Side-chain changes in a nanobody designed against a Nudix hydrolase domain

The target was a Nudix hydrolase domain-containing protein from Planctomycetota, and the sequence used may represent just one domain of it. The site combined exposed isoleucines and a tryptophan with a cluster of acidic side chains and several basic ones, spread over loops, strands and helical surface.

Target sequence: MASSENTAIQQAAAIPYRYREREPEFCMITSIRQGTWGFPKGIIDPGETAEETALKEAEEEAGLHGRIAGDLLGRYEYCKWGAVLAVKVYLMQVTAADDDWQEADLRKRRWFRAEEALAAIDRSELRELLAAARQRIESQSG

Starting nanobody (VHH) sequence: QVQLQESGGGLVQAGGSLRLSCAASGSTGRIYVWGWYRQAPGKQREFVAISIVELPLYAGSVKGRFTISRDNAKNTVYLQMNSLEPEDTAVYYCNVYQKELSYWGQGTQVTVSA

Predicted structure:
Amino acid sequence: MASSENTAIQQAAAIPYRYREREPEFCMITSIRQGTWGFPKGIIDPGETAEETALKEAEEEAGLHGRIAGDLLGRYEYCKWGAVLAVKVYLMQVTAADDDWQEADLRKRRWFRAEEALAAIDRSELRELLAAARQRIESQSG
Amino acid sequence: QVQLQESGGGLVQAGGSLRLSCAASGSTGRIYVWGWYRQAPGKQREFVAISIVELPLYAGSVKGRFTISRDNAKNTVYLQMNSLEPEDTAVYYCNVYQKELSYWGQGTQVTVSA
Repeated sequence: MASSENTAIQQAAAIPYRYREREPEFCMITSIRQGTWGFPKGIIDPGETAEETALKEAEEEAGLHGRIAGDLLGRYEYCKWGAVLAVKVYLMQVTAADDDWQEADLRKRRWFRAEEALAAIDRSELRELLAAARQRIESQSG
Repeated sequence: QVQLQESGGGLVQAGGSLRLSCAASGSTGRIYVWGWYRQAPGKQREFVAISIVELPLYAGSVKGRFTISRDNAKNTVYLQMNSLEPEDTAVYYCNVYQKELSYWGQGTQVTVSA
């Protein structure tokens, strides 16, 4: 039996953004059980890259289409089911948003300006990653 | 919207083996997390085994005797139970955790006689 030291369950997440009136907006979704704001994420399937997974989960959970913007933004870990889950986080530039998508009946979806997104996030790791996303977006538009 | 059907329970003598199966239907997504739990008379339901993608974890009382495995093409999870003891007597429940929701089967009885 593998120990938790030797394995972590690998996940990928997307921080989706778009420009609105020259300002970045971030798309967030609620968790199904707790209703807390966060970002799309899921387990990386065999044969998928982390980037592919982030885009897939953004489509399934948030109805978003787009492309990965840059390299890995950051990562964090958490515990669930007695195991460690390791999340790779990517910035995603959104090109389209569906009005009807796979998890639309299970989750709320909302576009937030950066300050509103920071205020909505409970987890410190996600706030740090959003701040990093904001810096990358600002440096690219500079 | 996931329905679970357990099978494979029954009566077995101590030292024997059984293999439980649980098939999922109604799901349209990938199932990443399968679990087995059990409940003996007068006790609370307790954890037995879980498969998180390819990572199996076991309760200490069953390590080395039980093996969880899965067949993703059939949407089925298995519990191979070897070296069974009377203390393993319980109703065994299949569990799926999918998109933050838990789904439970109706249970299958395992009875281990001395």

Residues are numbered sequentially along each chain, not by an antibody scheme. All structures and effects on binding were computed from predicted interfaces, and none was measured.

In the starting model, the nanobody's first binding loop, CDR1, lay against target Ile43 and Asp45. CDR2 covered target Ile9 and Trp81, while CDR3 reached target Ile32, Lys80, Arg107 and the glutamate cluster. Each mutant was built from and compared with the template, meaning the best design up to that point.

The p.Arg30Tyr mutant, in CDR1, scored below the starting design. Binder Arg30 had formed salt bridges with target Asp45 and Glu60, despite resting against the similarly charged Lys56. The tyrosine could not be placed reliably. Losing a positive charge beside those acids probably cost more than was gained by easing the repulsion.

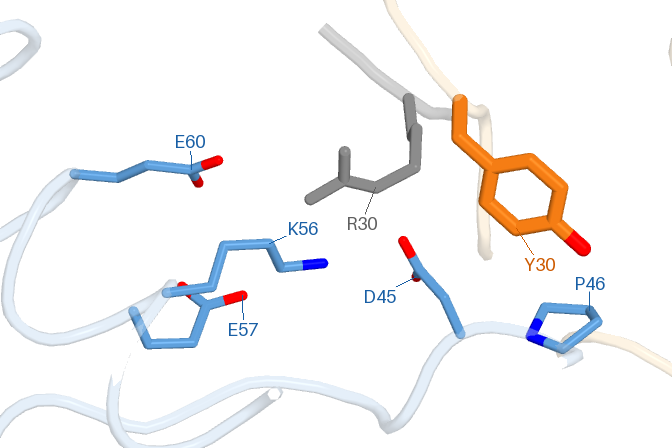
The p.Arg30Tyr change, with the old side chain in gray, the new one in orange, and target residues including Asp45, Lys56 and Glu60 in blue. Only one of the repeated predictions is pictured each time, with dashes for its possible hydrogen bonds; only those that persist from model to model count as bonds in the text.

With p.Tyr97Trp, in CDR3, the modelled interaction got stronger. The tyrosine had lain against target Lys80 and Trp81 and made a hydrogen bond to Lys80. Tryptophan gave up that bond but stayed in contact with both residues, suggesting that a broader ring against the lysine's carbon chain and the target's indole was worth more than the hydroxyl. This mutant became the template.

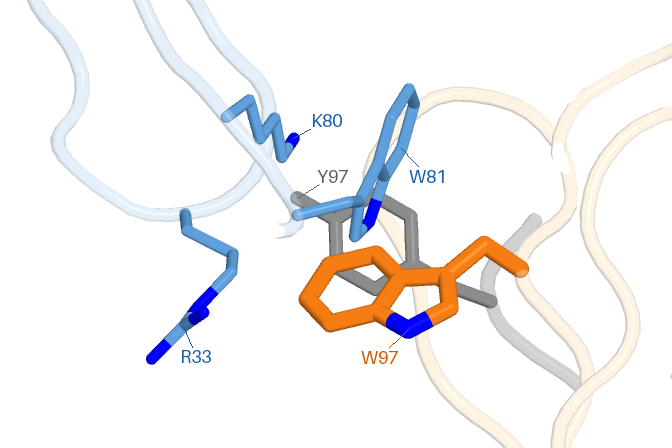
The p.Tyr97Trp change beside target Arg33, Lys80 and Trp81.

In CDR2, p.Leu55Phe ranked lower than the template. Leucine had touched target Thr7 and Ile9, and phenylalanine touched the same residues. The contacts did not explain the drop, although a flat, rigid ring may have fitted this surface less well than a branched chain.

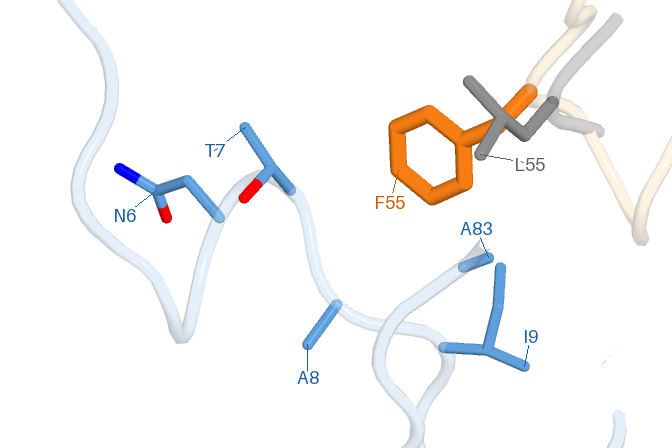
The p.Leu55Phe change near target Asn6, Thr7, Ile9 and Ala83.

The CDR2 change p.Ile52Ala was predicted to be severely damaging. Isoleucine had spanned target Ile9 and Trp81, whereas alanine reached only Ile9, and the nanobody shifted on the target. Binder Tyr32 left target Asp45 to touch Gly42 and hydrogen bond with Glu57, while binder Arg30 came close to the positive charge of target Lys56. The isoleucine's bulk apparently helped to set the orientation of the whole binder.

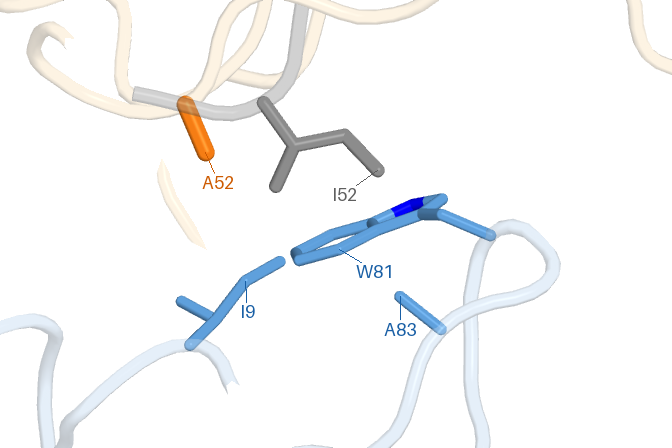
The p.Ile52Ala change with target Ile9, Trp81 and Ala83.

A mutant carrying p.Leu101Asp in CDR3 was predicted to bind far more weakly. Leucine's hydrophobic contact with target Ile32 gave way to a salt bridge with target Arg33, and nearby binder Lys99 lost its bridges to target Glu57 and Glu61. The new ion pair seemingly could not repay these losses, which illustrates why a change has to be judged together with its effects on neighbours.

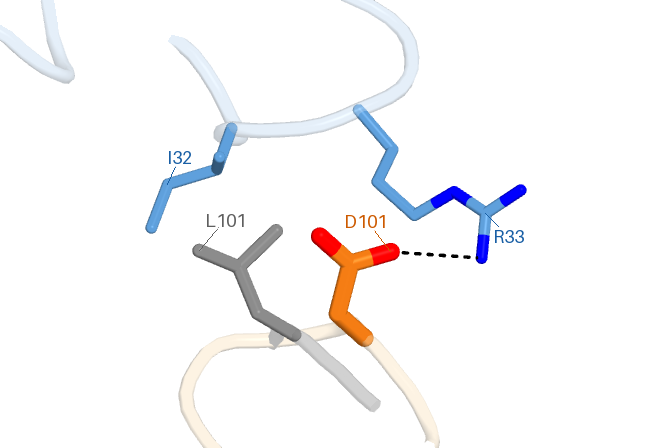
The p.Leu101Asp change next to target Ile32 and Arg33.

The p.Ile52Phe mutant scored far below the template. Where isoleucine had nestled against target Ile9 and Trp81, the position of phenylalanine was uncertain. Taken with the alanine result, this suggested that hydrophobic character was not enough here, and that size and shape also mattered.

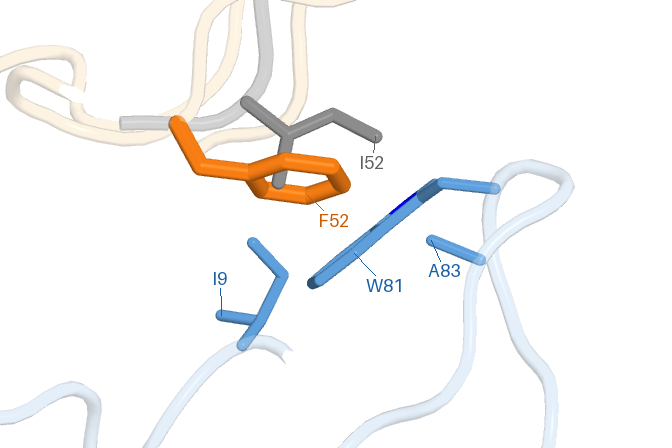
The p.Ile52Phe change with target Ile9, Trp81 and Ala83.

The modelled interaction became weaker with p.Leu57Asn, in CDR2. Leucine had only grazed target Ala2, Trp81 and Gly82, and asparagine made no consistent contact. Such light contacts offered little explanation, though a nonpolar side chain may have helped shelter the edge of the hydrophobic patch.

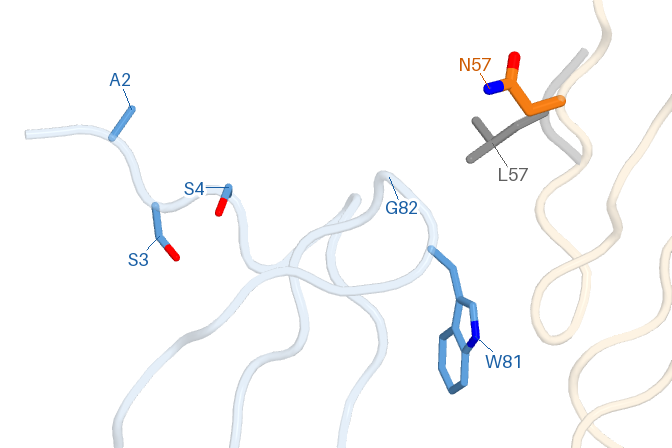
The p.Leu57Asn change near target Ala2, Trp81 and Gly82.

In CDR3, p.Glu100Gln ranked much lower. The glutamate had rested against target Ser31 and Ile32, hydrogen bonded to the Ile32 backbone and formed a salt bridge with target Arg107. Glutamine kept only the backbone bond. Because the two side chains are nearly the same size, the missing negative charge was the likeliest cause.

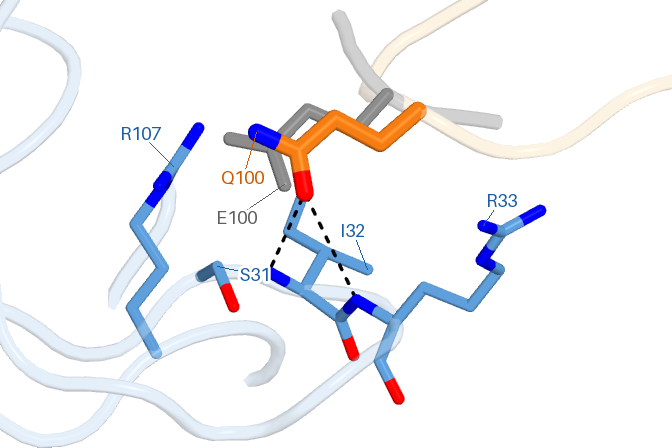
The p.Glu100Gln change among target Ser31, Ile32, Arg33 and Arg107.

The CDR1 change p.Tyr32Leu was predicted to be tolerated, scoring about level with the template, which was retained. Leucine preserved the contact with target Ile43 but lost tyrosine's packing and hydrogen bond with target Asp45. Meanwhile, binder Val53 gained a contact with target Pro46. Either the link to Asp45 was dispensable or the new packing offset its loss.

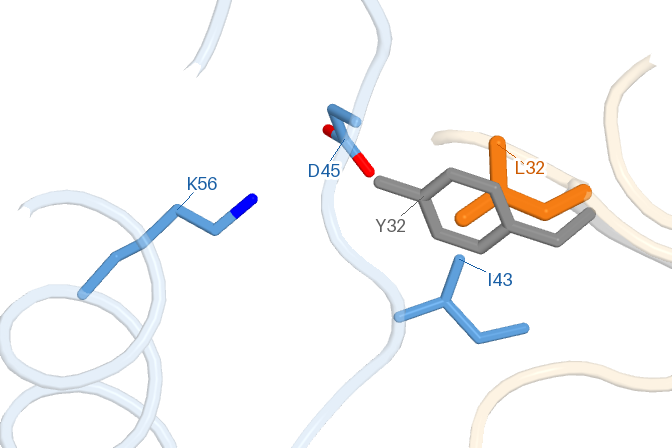
The p.Tyr32Leu change beside target Ile43, Asp45 and Lys56.

With p.Glu100Trp, the nanobody was predicted to bind much more weakly. No dependable placement emerged for tryptophan where glutamate had engaged target Ser31, Ile32 and Arg107. A large neutral ring cannot form a salt bridge with arginine, and it was probably hard to accommodate as well.

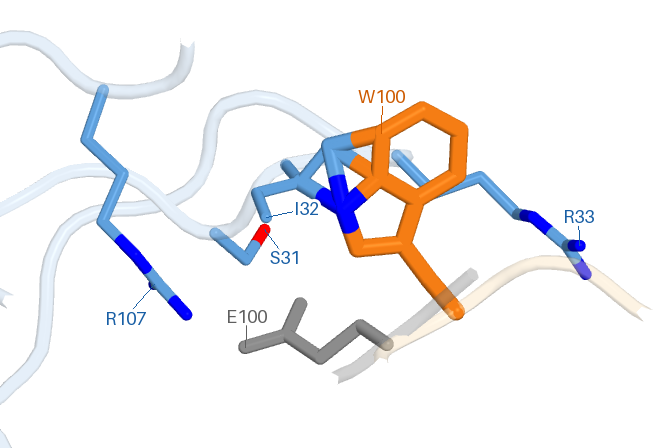
The p.Glu100Trp change among target Ser31, Ile32, Arg33 and Arg107.

The p.Glu100Asp mutant scored below the template. Aspartate kept the charge but, being one carbon shorter, merely brushed target Arg33, Lys80 and Arg107, without glutamate's salt bridge or backbone hydrogen bond. The penalty was smaller than for glutamine or tryptophan, which suggested that charge helped on its own but needed glutamate's reach for its full effect.

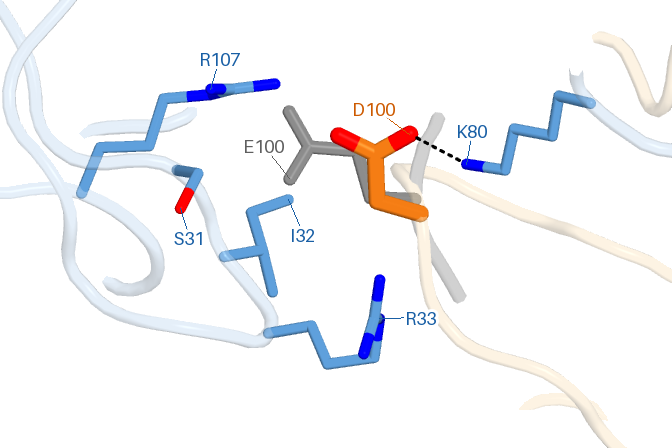
The p.Glu100Asp change with target Ser31, Ile32, Arg33, Lys80 and Arg107.

In CDR2, p.Pro56Leu was predicted to be advantageous. Neither proline nor leucine made lasting contact with the target, so the contacts did not account for the gain. Proline restricts the backbone, and replacing it may have let the neighbouring residues settle better. The change joined p.Tyr97Trp in the template.

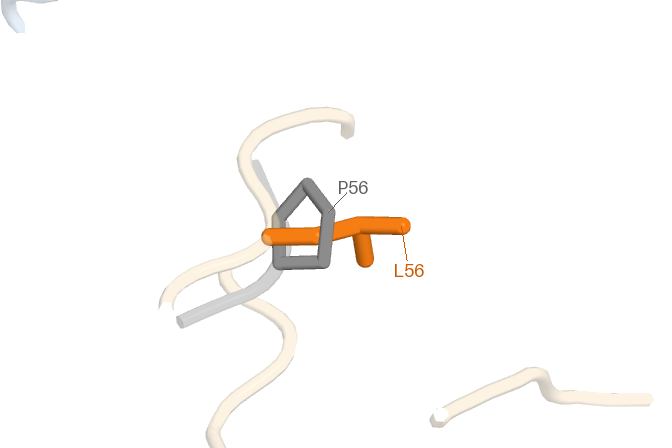
The p.Pro56Leu change, with no target residue near enough to be drawn.

Tried again on this new template, p.Leu55Phe ranked lower. Leucine had touched target Ile9, and phenylalanine touched both Ile9 and Ala83. Wider contact thus brought no benefit, and the same result in two backgrounds pointed to a local preference for leucine's shape.

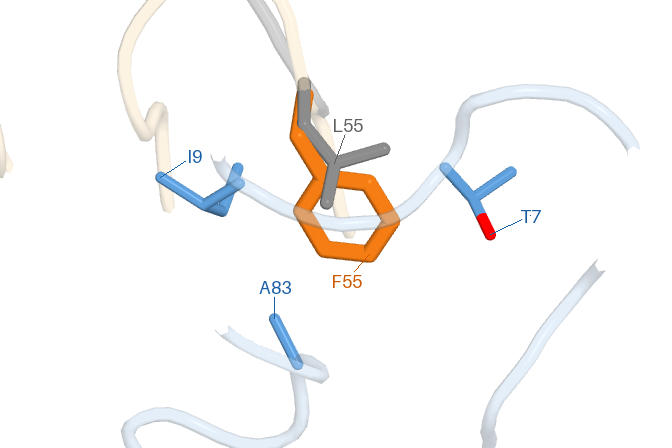
The p.Leu55Phe change near target Thr7, Ile9 and Ala83.

The modelled interaction grew far weaker with p.Lys99Pro, in CDR3. Lysine had formed salt bridges with target Glu57, Glu60, Glu61 and Glu103, also lying against the last of these. Proline made only glancing contact with target Lys80 and Trp81. Depriving the acidic cluster of this positive partner was the probable cause, though proline may also have distorted the loop.

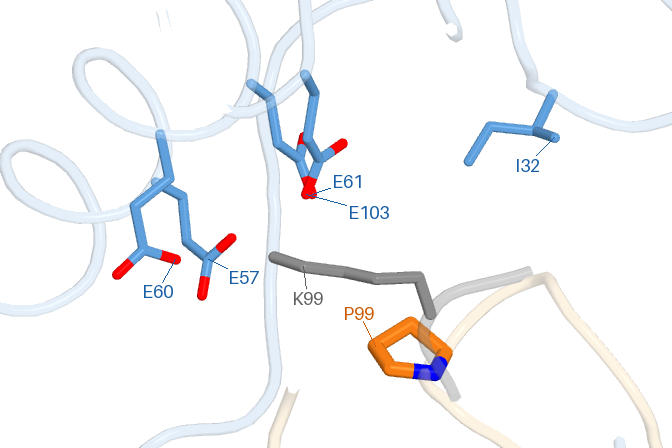
The p.Lys99Pro change with target Ile32, Glu57, Glu60, Glu61 and Glu103.

The p.Tyr32His mutant was predicted to bind more tightly. Histidine retained both the contact with target Ile43 and the hydrogen bond to target Asp45, but no longer pressed against that aspartate as tyrosine had. Since leucine had broken even without the bond, one reading was that a smaller side chain suited this spot and did best when it could also hydrogen bond. The change was carried into the template.

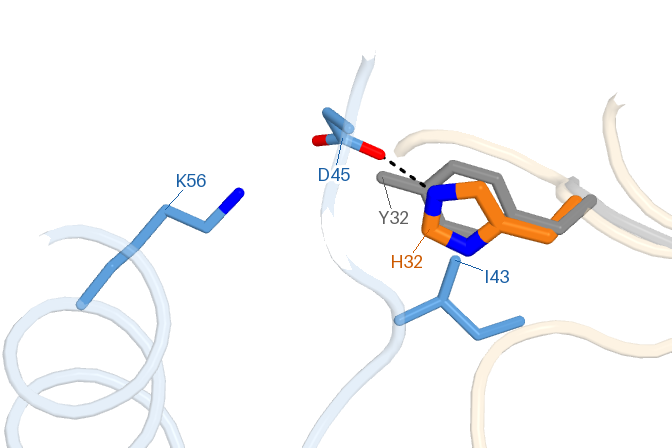
The p.Tyr32His change beside target Ile43, Asp45 and Lys56.

The p.Ile52Trp mutant ranked far lower than the template. Isoleucine had contacted target Ile9 and Trp81, whereas tryptophan met Ile9, Gln10 and Ile43, and the nanobody moved. Binder Val33 and Ile50 came away from target Trp81, and binder Val53 from target Ile43. Instead, binder Val33 met target Ile9, and binder Tyr37 leaned on target Trp81 and hydrogen bonded to its backbone. The bulky ring appeared to force a poorer arrangement of the interface.

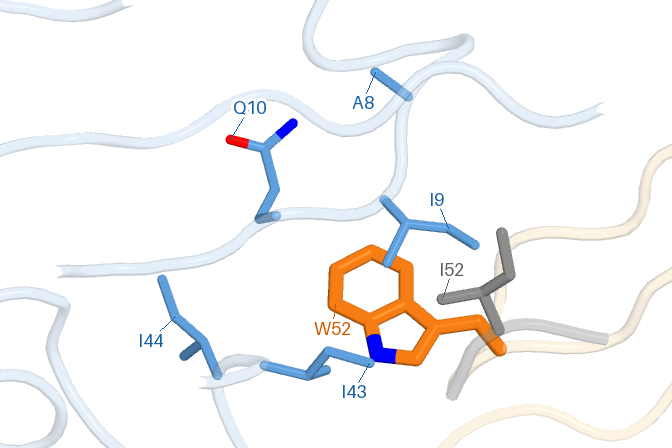
The p.Ile52Trp change, with the old binder laid onto the new pose, near target Ile9, Gln10 and Ile43.

The best design overall was p.Tyr32His + p.Pro56Leu + p.Tyr97Trp. It scored far above the starting nanobody, and its interface was predicted with confidence.

Final nanobody sequence: QVQLQESGGGLVQAGGSLRLSCAASGSTGRIHVWGWYRQAPGKQREFVAISIVELLLYAGSVKGRFTISRDNAKNTVYLQMNSLEPEDTAVYYCNVWQKELSYWGQGTQVTVSA

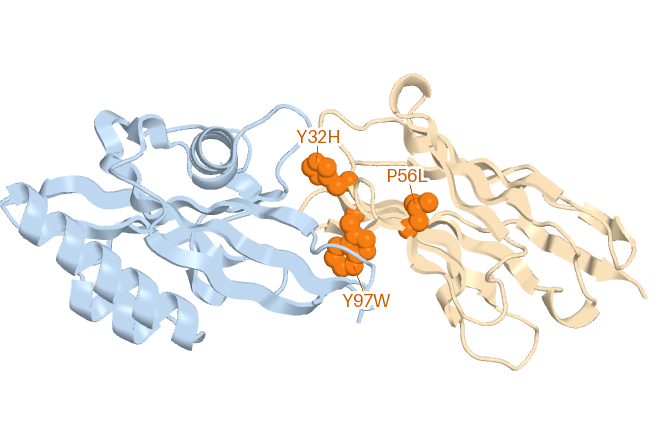
The whole final complex, with the target in pale blue, the binder in pale orange and the side chains that differ from the start as orange spheres.

Against this target, the predictions favored a binder with well-placed charges: lysine at position 99 for the target's glutamate cluster, glutamate at 100 for target Arg107 and the Ile32 backbone, and arginine at 30 for target Asp45. They also favored a closely fitted hydrophobic surface over target Ile9 and Trp81, with binder Ile52 spanning the two, flanked by binder Val33 and Ile50 (neither was varied) and leucines at 55 and 57. Elsewhere on the binder, the preferred side chains were tryptophan at 97 against target Arg33, Lys80 and Trp81, leucine at 101 against target Ile32, histidine at 32 beside target Ile43 and Asp45, and leucine rather than proline at 56, away from direct contact.

The predictions argued against removing the charge at binder positions 30, 99 or 100, shortening the acid at 100, and putting polar residues in place of the leucines at 57 or 101. They likewise disfavored shrinking position 52 or placing aromatic rings at 52 or 55, where a branched aliphatic side chain ranked highest.